Biochemist: The target is the transcription termination/antitermination protein NusG from Pseudomonadota, with this sequence: MTYHDRGESWFLAQLKPNCAHIADRNLRRQGFRTFLPMEEGSQNRKGRFIPTLRPMFPGYVFVFFDIAGGLWRKIYSTYGITRLVSFGNEPAMVPLDIVSQLMLRCDSAGKLLPPKLLKPGDQVRIASGPFADFVATIDDIAPDRRVWVLMEIMGGQTRVAVGADQLRTV

The starting minibinder is: EKAIFKILKDEIDEFIDSGSDNDDFRKLMKDLRRKIDASDGDDEDDIQDALFLFLIAVVIYIFIR

Predicted starting complex, target first:
Amino acid sequence: MTYHDRGESWFLAQLKPNCAHIADRNLRRQGFRTFLPMEEGSQNRKGRFIPTLRPMFPGYVFVFFDIAGGLWRKIYSTYGITRLVSFGNEPAMVPLDIVSQLMLRCDSAGKLLPPKLLKPGDQVRIASGPFADFVATIDDIAPDRRVWVLMEIMGGQTRVAVGADQLRTV
Amino acid sequence: EKAIFKILKDEIDEFIDSGSDNDDFRKLMKDLRRKIDASDGDDEDDIQDALFLFLIAVVIYIFIR
């Protein structure tokens, strides 16, 4: 049963190869709201790991529209789009609450936040840098990938900022 | 193709029986199961879309648990 037969809902568009960003841009220019969830990866360049972003669901993008309005048919002529995920000739709805819950796990750019295991109060081990092998407690998580941790050094608590990529679970 | 639908039906049924404490995911899986039952199994796009919807739902469920 379509949850919002007369309202807006989420759908999936299948992308042509290597067209995620251009299709996303084109859809937004046509007035569609889109959601392209991304996850962090790394790229090895000349012995350095550089953070990269990759789509969580390669080849697909979420698109929000009112199926009753008919304006969604423009999606089929949008550069970078193959078609909408459908059963028969009817686009398949993804329930609003499922997409919303995923969006809550992402930042404003669609990047998936770290697992819930990295929250204030969690214990972590520092994998590299001047504090390598120390065990610390997460104090705060900043939006720019810095994580404030608390360590005990010589009987006192010291607050240190480390990169999220330098932390490992204990 | 028909073997893929059988496998997918079984995985969906298992998800419904054991994997969901979230009503939205249970409804999605039941809707998907019903649409697979209504399908001939001859439309390659229907098979691909059903598989992908299932996989996407499972991945989302894992990340939001």
């Amino acid at each position: 049963m379509t949850y919002h037969d007369r309202g807006e809902s989420w759908f999936l568009a299948q992308l042509k190869p290597n067209c995620a960003h251009i299709a996303d841009r084109n859809l937004r220019r046509q007035g569609f709201r889109t959601f392209l969830p991304m996850e962090e990866g790394s790229q090895n360049r000349k012995g350095r790991f550089i953070p990269t972003l990759r789509p969580m669901f390669p080849g697909y993008v979420f698109v929000f529209f009112d199926i009753a309005g008919g304006l969604w048919r423009k999606i089929y002529s949008t550069y970078g789009i193959t078609r909408l995920v459908s059963f028969g000739n009817e686009p398949a709805m993804v329930p609003l609450d499922i997409v919303s819950q995923l969006m809550l796990r992402c930042d404003s750019a669609g990047k998936l936040l770290p697992p819930k295991l990295l929250k204030p109060g969690d214990q972590v081990r520092i994998a590299s840098g001047p504090f390598a092998d120390f065990v610390a407690t997460i104090d705060d998580i900043a939006p720019d990938r810095r994580v404030w941790v608390l360590m005990e050094i010589m009987g006192g608590q010291t607050r240190v900022a480390v990169g999220a990529d330098q932390l490992r679970t204990v | 193709e028909k073997a893929i639908f059988k496998i997918l039906k079984d995985e969906i049924d298992e998800f419904i029986d054991s994997g969901s404490d979230n009503d939205d995911f249970r409804k999605l899986m039941k809707d998907l199961r019903r649409k697979i039952d209504a399908s001939d199994g001859d439309d390659e796009d229907d098979i691909q879309d059903a598989l992908f919807l299932f996989l996407i739902a499972v991945v989302i469920y894992i990340f939001i648990r």

Structural biologist: Every structure and binding outcome here is a computer prediction, not a measurement.

Biochemist: The first trial changes binder Val59 to Asp, in helix 3. What happens?

Structural biologist: It scores level with the parent sequence, which stays. Both side chains lie against target Phe57, so this contact apparently need not be hydrophobic.

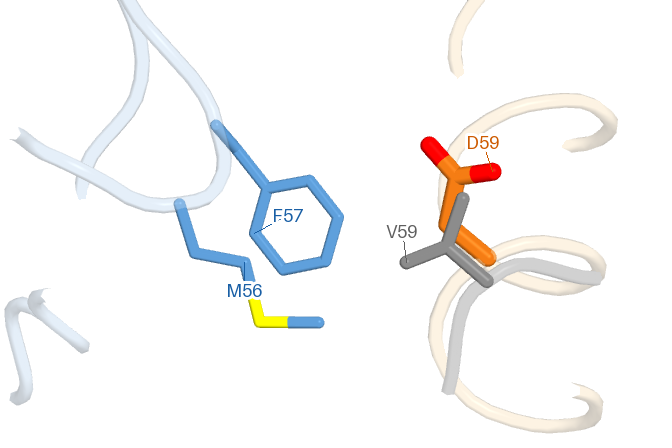
Val59 to Asp near target Met56 and Phe57, with the old side chain gray, the new one orange and target residues blue. These views use one predicted model apiece and draw its polar contacts as dashes; the text counts only contacts that most of the models share.

Biochemist: And its neighbor, Ile60 to Val?

Structural biologist: That scores below the parent sequence. Ile60 reaches target Phe57, Ile98 and Leu102, but valine, a carbon shorter, misses Phe57. Binder Leu28 also loses target Ile98. This hydrophobic patch probably needs the longer side chain.

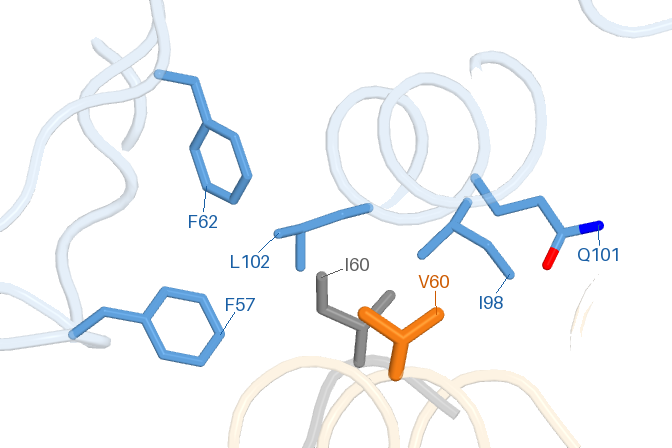
Ile60 to Val with target Phe57, Ile98 and Leu102.

Biochemist: What about Leu28 to Ile, in helix 2?

Structural biologist: It falls far below. Leucine rests on target Pro95 and Ile98, while the variant cannot be placed reliably. The two residues are isomers, so branching next to the backbone may be the problem.

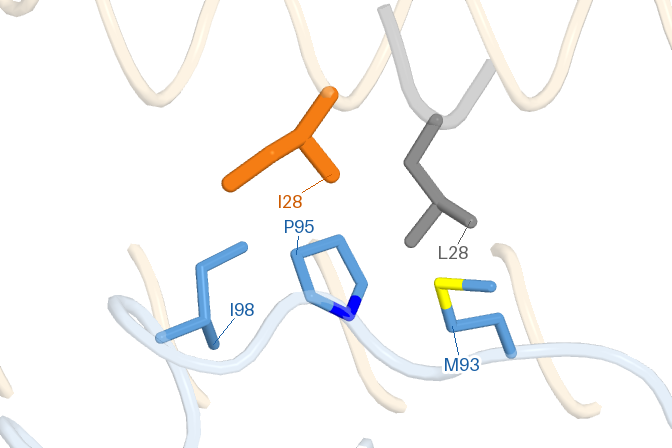
Leu28 to Ile with target Met93, Pro95 and Ile98.

Biochemist: How do Asn22 to Leu, Asp49 to Ala and Leu53 to Tyr fare together?

Structural biologist: They score far below, with no trustworthy complex. Loop residue Asn22 only grazes target Gln101, but Asp49 forms a salt bridge with target Arg83 and a hydrogen bond to the Ser86 backbone, and Leu53 covers target Val85 and Phe87. Alanine cannot make those polar bonds and tyrosine may crowd the site, though the effects can't be separated.

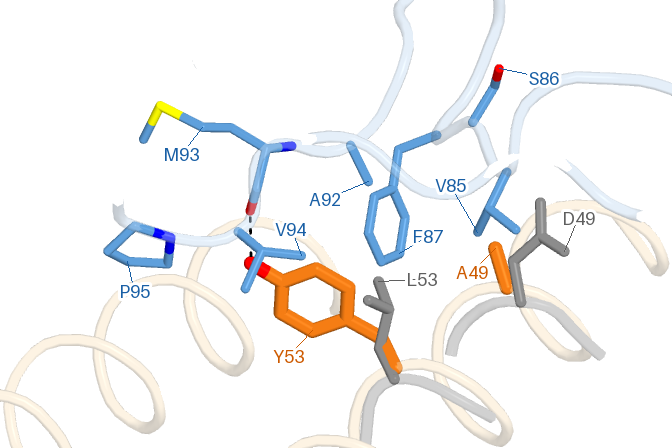
Leu53 to Tyr and Asp49 to Ala near target Val85, Ser86 and Phe87.

Biochemist: Next come Leu28 to Asp, Asp31 to Glu and Asp45 to Asn.

Structural biologist: This trial lands far below the parent sequence, its placement uncertain. Asp31 hardly meets target Met1. Likelier causes are a carboxylate facing target Pro95 and Ile98, or removal of the charge that pairs binder Asp45 with target Arg83.

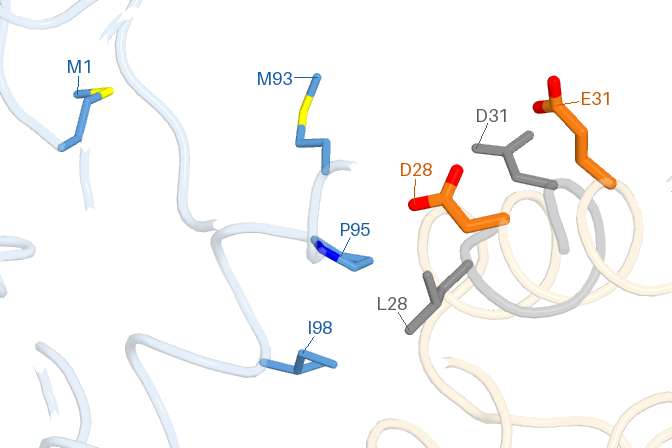
Leu28 to Asp and Asp31 to Glu with target Met1, Pro95 and Ile98.

Biochemist: What do Leu28 to Lys, Phe52 to Met and Phe63 to Leu give?

Structural biologist: A design that scores below. Lys28 keeps leucine's contacts and adds a salt bridge to target Asp97. Met52 still meets target Tyr60, and Leu63 retains target Met56, Leu112 and a backbone hydrogen bond to Arg105. However, binder Asp24 loses target Ile98, and binder Ile60 loses target Phe57. Looser packing may outweigh the new charge pair.

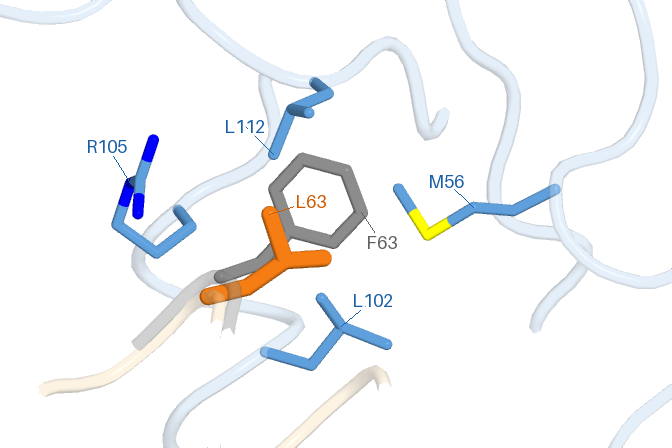
Phe63 to Leu with target Met56, Arg105 and Leu112.

Biochemist: How does Val59 to Gln compare?

Structural biologist: It scores about the same, so valine stays. Glutamine also touches target Phe57, although binder Asp45 fits less closely against target Arg83. As with aspartate, a polar residue seems tolerated here.

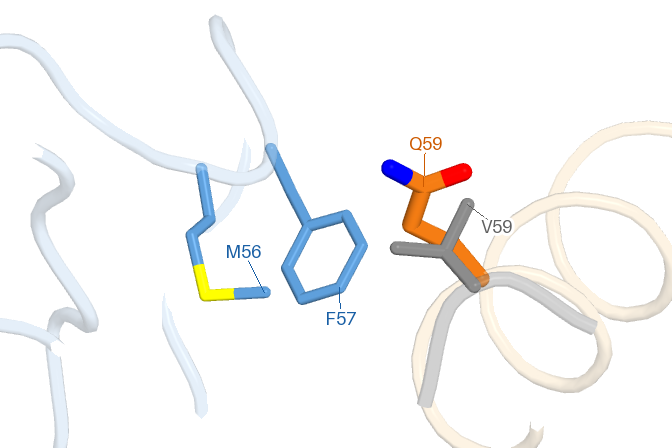
Val59 to Gln beside target Met56 and Phe57.

Biochemist: And Ile56 to Tyr, in helix 3?

Structural biologist: Far below the parent sequence. Isoleucine nestles against target Leu12 and Phe57, whereas the variant has no dependable binding arrangement. A large ring with a hydroxyl probably does not fit that space.

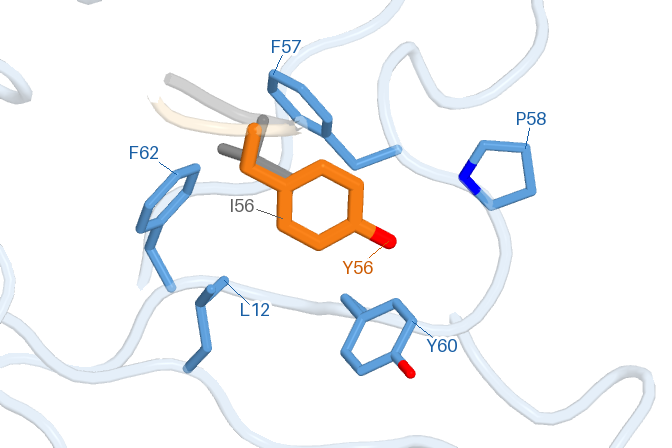
Ile56 to Tyr among target Leu12, Phe57 and Tyr60.

Biochemist: Take Phe25 to Met, Asp49 to Glu and Leu53 to Gln.

Structural biologist: Together they score far below, and the docking is unreliable. Methionine replaces a ring that meets target Ile98, and glutamine puts an amide by target Val85 and Phe87. Glutamate keeps the charge but may be too long to engage both target Arg83 and Ser86. Any of these could contribute.

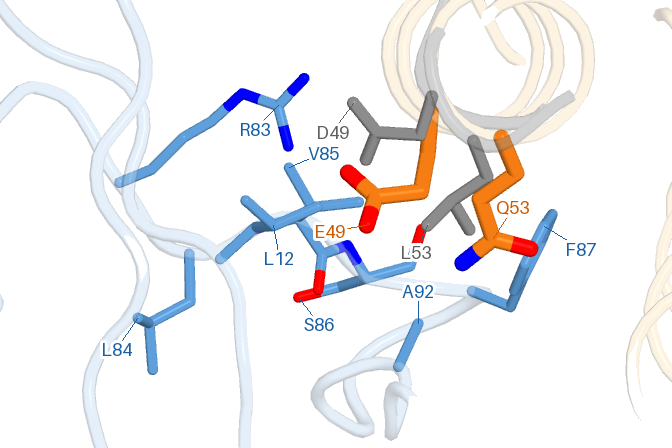
Asp49 to Glu and Leu53 to Gln, overlaid on the parent's pose, near target Arg83, Val85 and Phe87.

Biochemist: What about Asn22 to Thr, Asp31 to Leu and Asp46 to Thr?

Structural biologist: The result is far below, without a credible pose. Asn22 and Asp31 only brush the target, while Asp46 sits against target Phe87. Those contacts do not readily explain so large a drop.

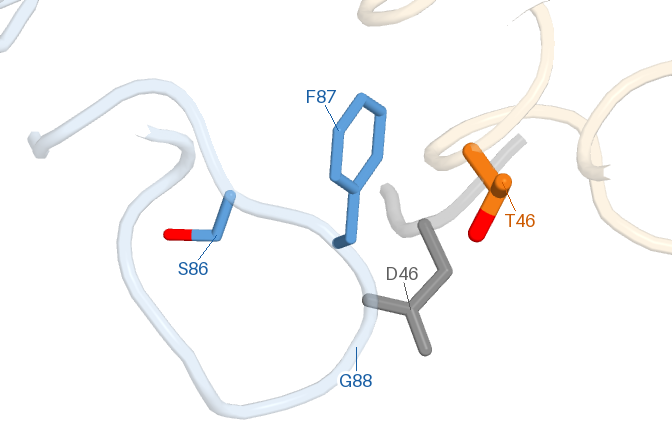
Asp46 to Thr beside target Ser86, Phe87 and Gly88.

Biochemist: And Leu28 to Ile with Lys35 to Arg and Phe63 to Gly?

Structural biologist: That scores far below, with no reliable placement. Glycine removes the ring that meets target Met56 and Leu112, and arginine alters a contact with target Phe87. But Ile28 alone gives a similar fall, so we learn little about the other changes.

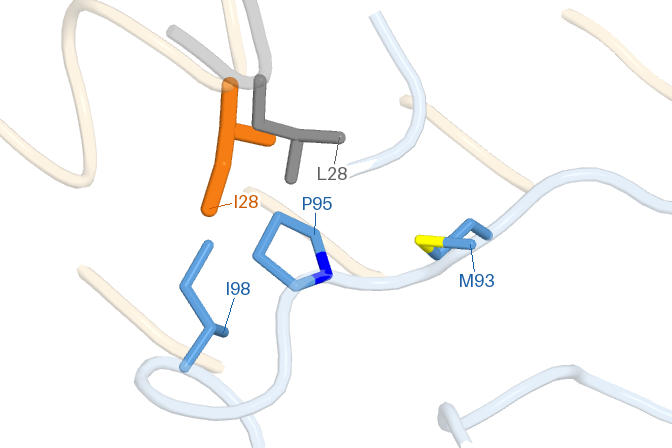
Leu28 to Ile, overlaid on the parent's pose, with target Pro95 and Ile98.

Biochemist: Where do Asp24 to His, Asp49 to Val and Phe63 to Glu land?

Structural biologist: Far below the parent sequence, and the complex is uncertain. Histidine removes a negative charge near target Asp97, which might help. But valine cannot pair with target Arg83, and glutamate brings charge to hydrophobic target Met56 and Leu112. Every trial replacing Asp49 scores far below, though always with other changes.

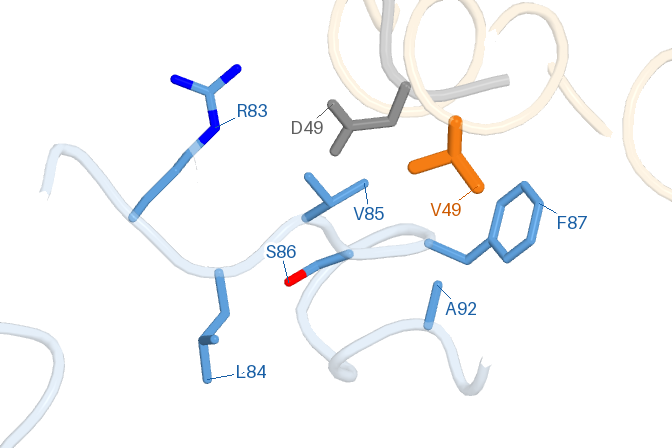
Asp49 to Val near target Arg83, Val85 and Ser86.

Biochemist: What does Leu28 to Phe do?

Structural biologist: It scores above, and becomes the parent sequence. The ring meets the same target Pro95 and Ile98, perhaps covering them more fully. Binder Asp24 trades its contact with target Ile98 for a hydrogen bond to Gln101, binder Ile64 gains target Arg105, and binder Asp45 loosens against target Arg83.

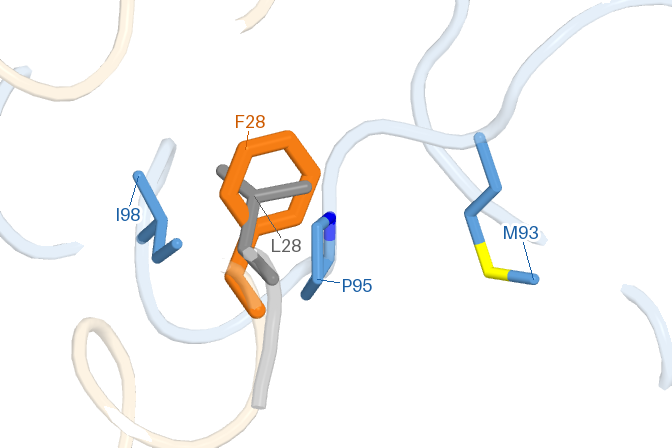
Leu28 to Phe with target Met93, Pro95 and Ile98.

Biochemist: On that background, how do Lys35 to Asn, Phe63 to Tyr and Ile64 to Leu perform?

Structural biologist: They score below, so none is kept. Asn35 still touches target Phe87, and Leu64 keeps target Gln101 and Arg105. Tyr63 preserves phenylalanine's contacts and adds a hydrogen bond to target Glu39. The contacts leave the drop unexplained.

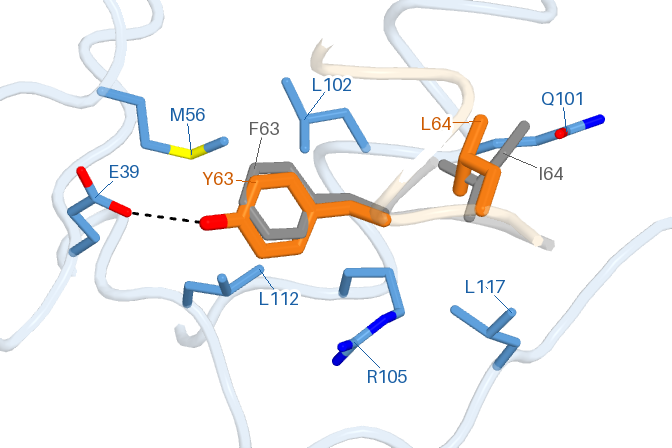
Phe63 to Tyr and Ile64 to Leu with target Glu39, Met56, Gln101 and Arg105.

Biochemist: And Asp24 to Thr, Phe52 to Ile and Leu55 to Asp?

Structural biologist: This combination scores above the parent sequence and replaces it, with Phe28 retained. Thr24 touches target Ile98 and removes the like charge beside Asp97, giving up the hydrogen bond to Gln101. Ile52 keeps target Tyr60 and swaps Leu12 for Val85. Asp55 just skims target Phe57, where leucine had no steady contact.

Elsewhere, binder Asp45 gains packing and a salt bridge with target Arg83, and binder Gln48 hydrogen-bonds to target Tyr60. Binder Asn22 loses its bond to target Gln101, and binder Ile64 loses target Arg105. Less repulsion and a closer fit near Arg83 are plausible reasons, but no single change can take the credit.

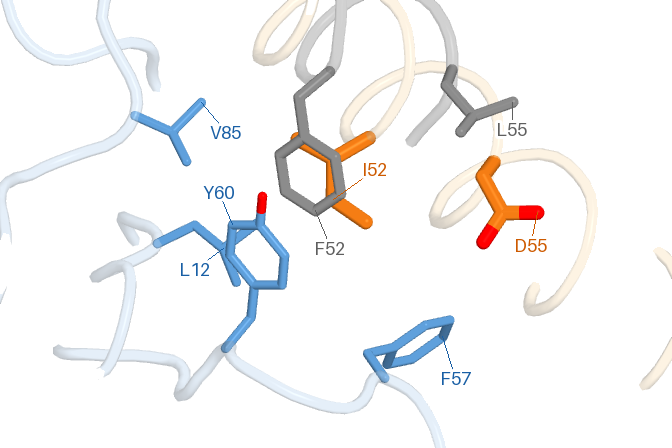
Phe52 to Ile and Leu55 to Asp with target Leu12, Phe57, Tyr60 and Val85.

Biochemist: What about Ile64 to Leu alone?

Structural biologist: It ties with the parent sequence and isn't carried forward. Leucine keeps target Gln101 and adds Arg105, while binder Phe63 picks up packing with target Leu102 and Arg105. Extra contacts need not improve predicted binding.

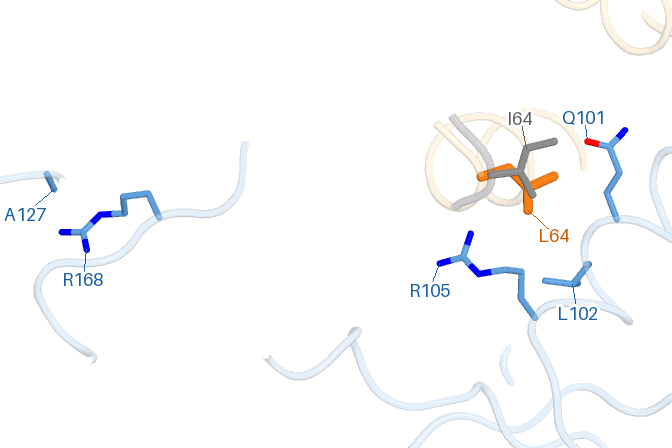
Ile64 to Leu near target Gln101, Leu102 and Arg105.

Biochemist: And Asp21 to Val, Lys35 to Asn and Arg65 to Lys?

Structural biologist: They score about level, so the parent sequence stands. Binder loop positions 21 and 65 make no lasting target contact either way. Asn35 keeps target Phe87, though binder Asp46 and Ala50 lose it. With Asn35 and Leu64 each tolerated, Tyr63 becomes the suspect in their earlier joint trial, although the background differs.

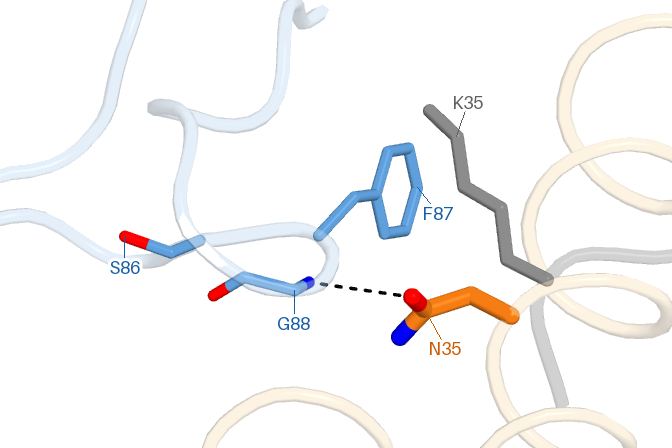
Lys35 to Asn beside target Ser86, Phe87 and Gly88.

Biochemist: Which design is best overall?

Structural biologist: The one carrying Asp24 to Thr, Leu28 to Phe, Phe52 to Ile and Leu55 to Asp. It scores far above the start, with a confidently predicted interface: EKAIFKILKDEIDEFIDSGSDNDTFRKFMKDLRRKIDASDGDDEDDIQDALILFDIAVVIYIFIR

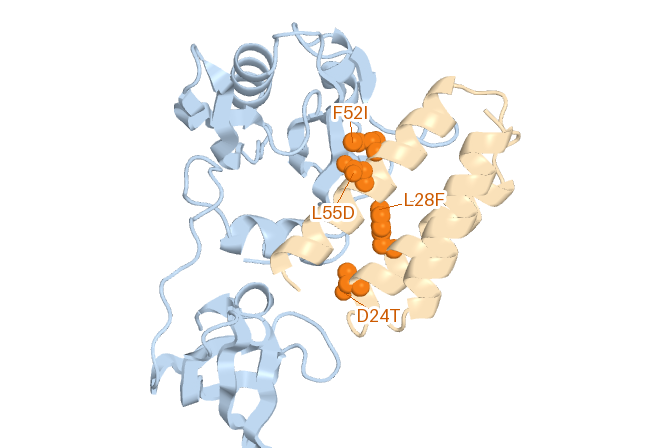
The final complex, with the target pale blue, the binder pale orange and side chains differing from the start as orange spheres.

Biochemist: So what does this target want from a binder?

Structural biologist: The predictions favor well-fitted hydrophobic side chains across helices 2 and 3. Binder Phe25 and Phe28 cover target Ile98, with Phe28 also on Pro95. Binder Leu32 and Leu53 meet target Phe87, Ile56 fits target Leu12 and Phe57, Ile60 spans target Phe57, Ile98 and Leu102, and Phe63 meets target Met56 and Leu112.

They also favor binder aspartates at 45 and 49 facing target Arg83, neutral Thr24 near target Asp97, and Ile52 against target Tyr60 and Val85, though that evidence comes from combined changes. Binder positions 35, 59 and 64 tolerate some variety. The clearest things to avoid are isoleucine at 28, tyrosine at 56 and shortening Ile60 to valine. Replacing Asp49, Leu53 or Phe63 also looks risky.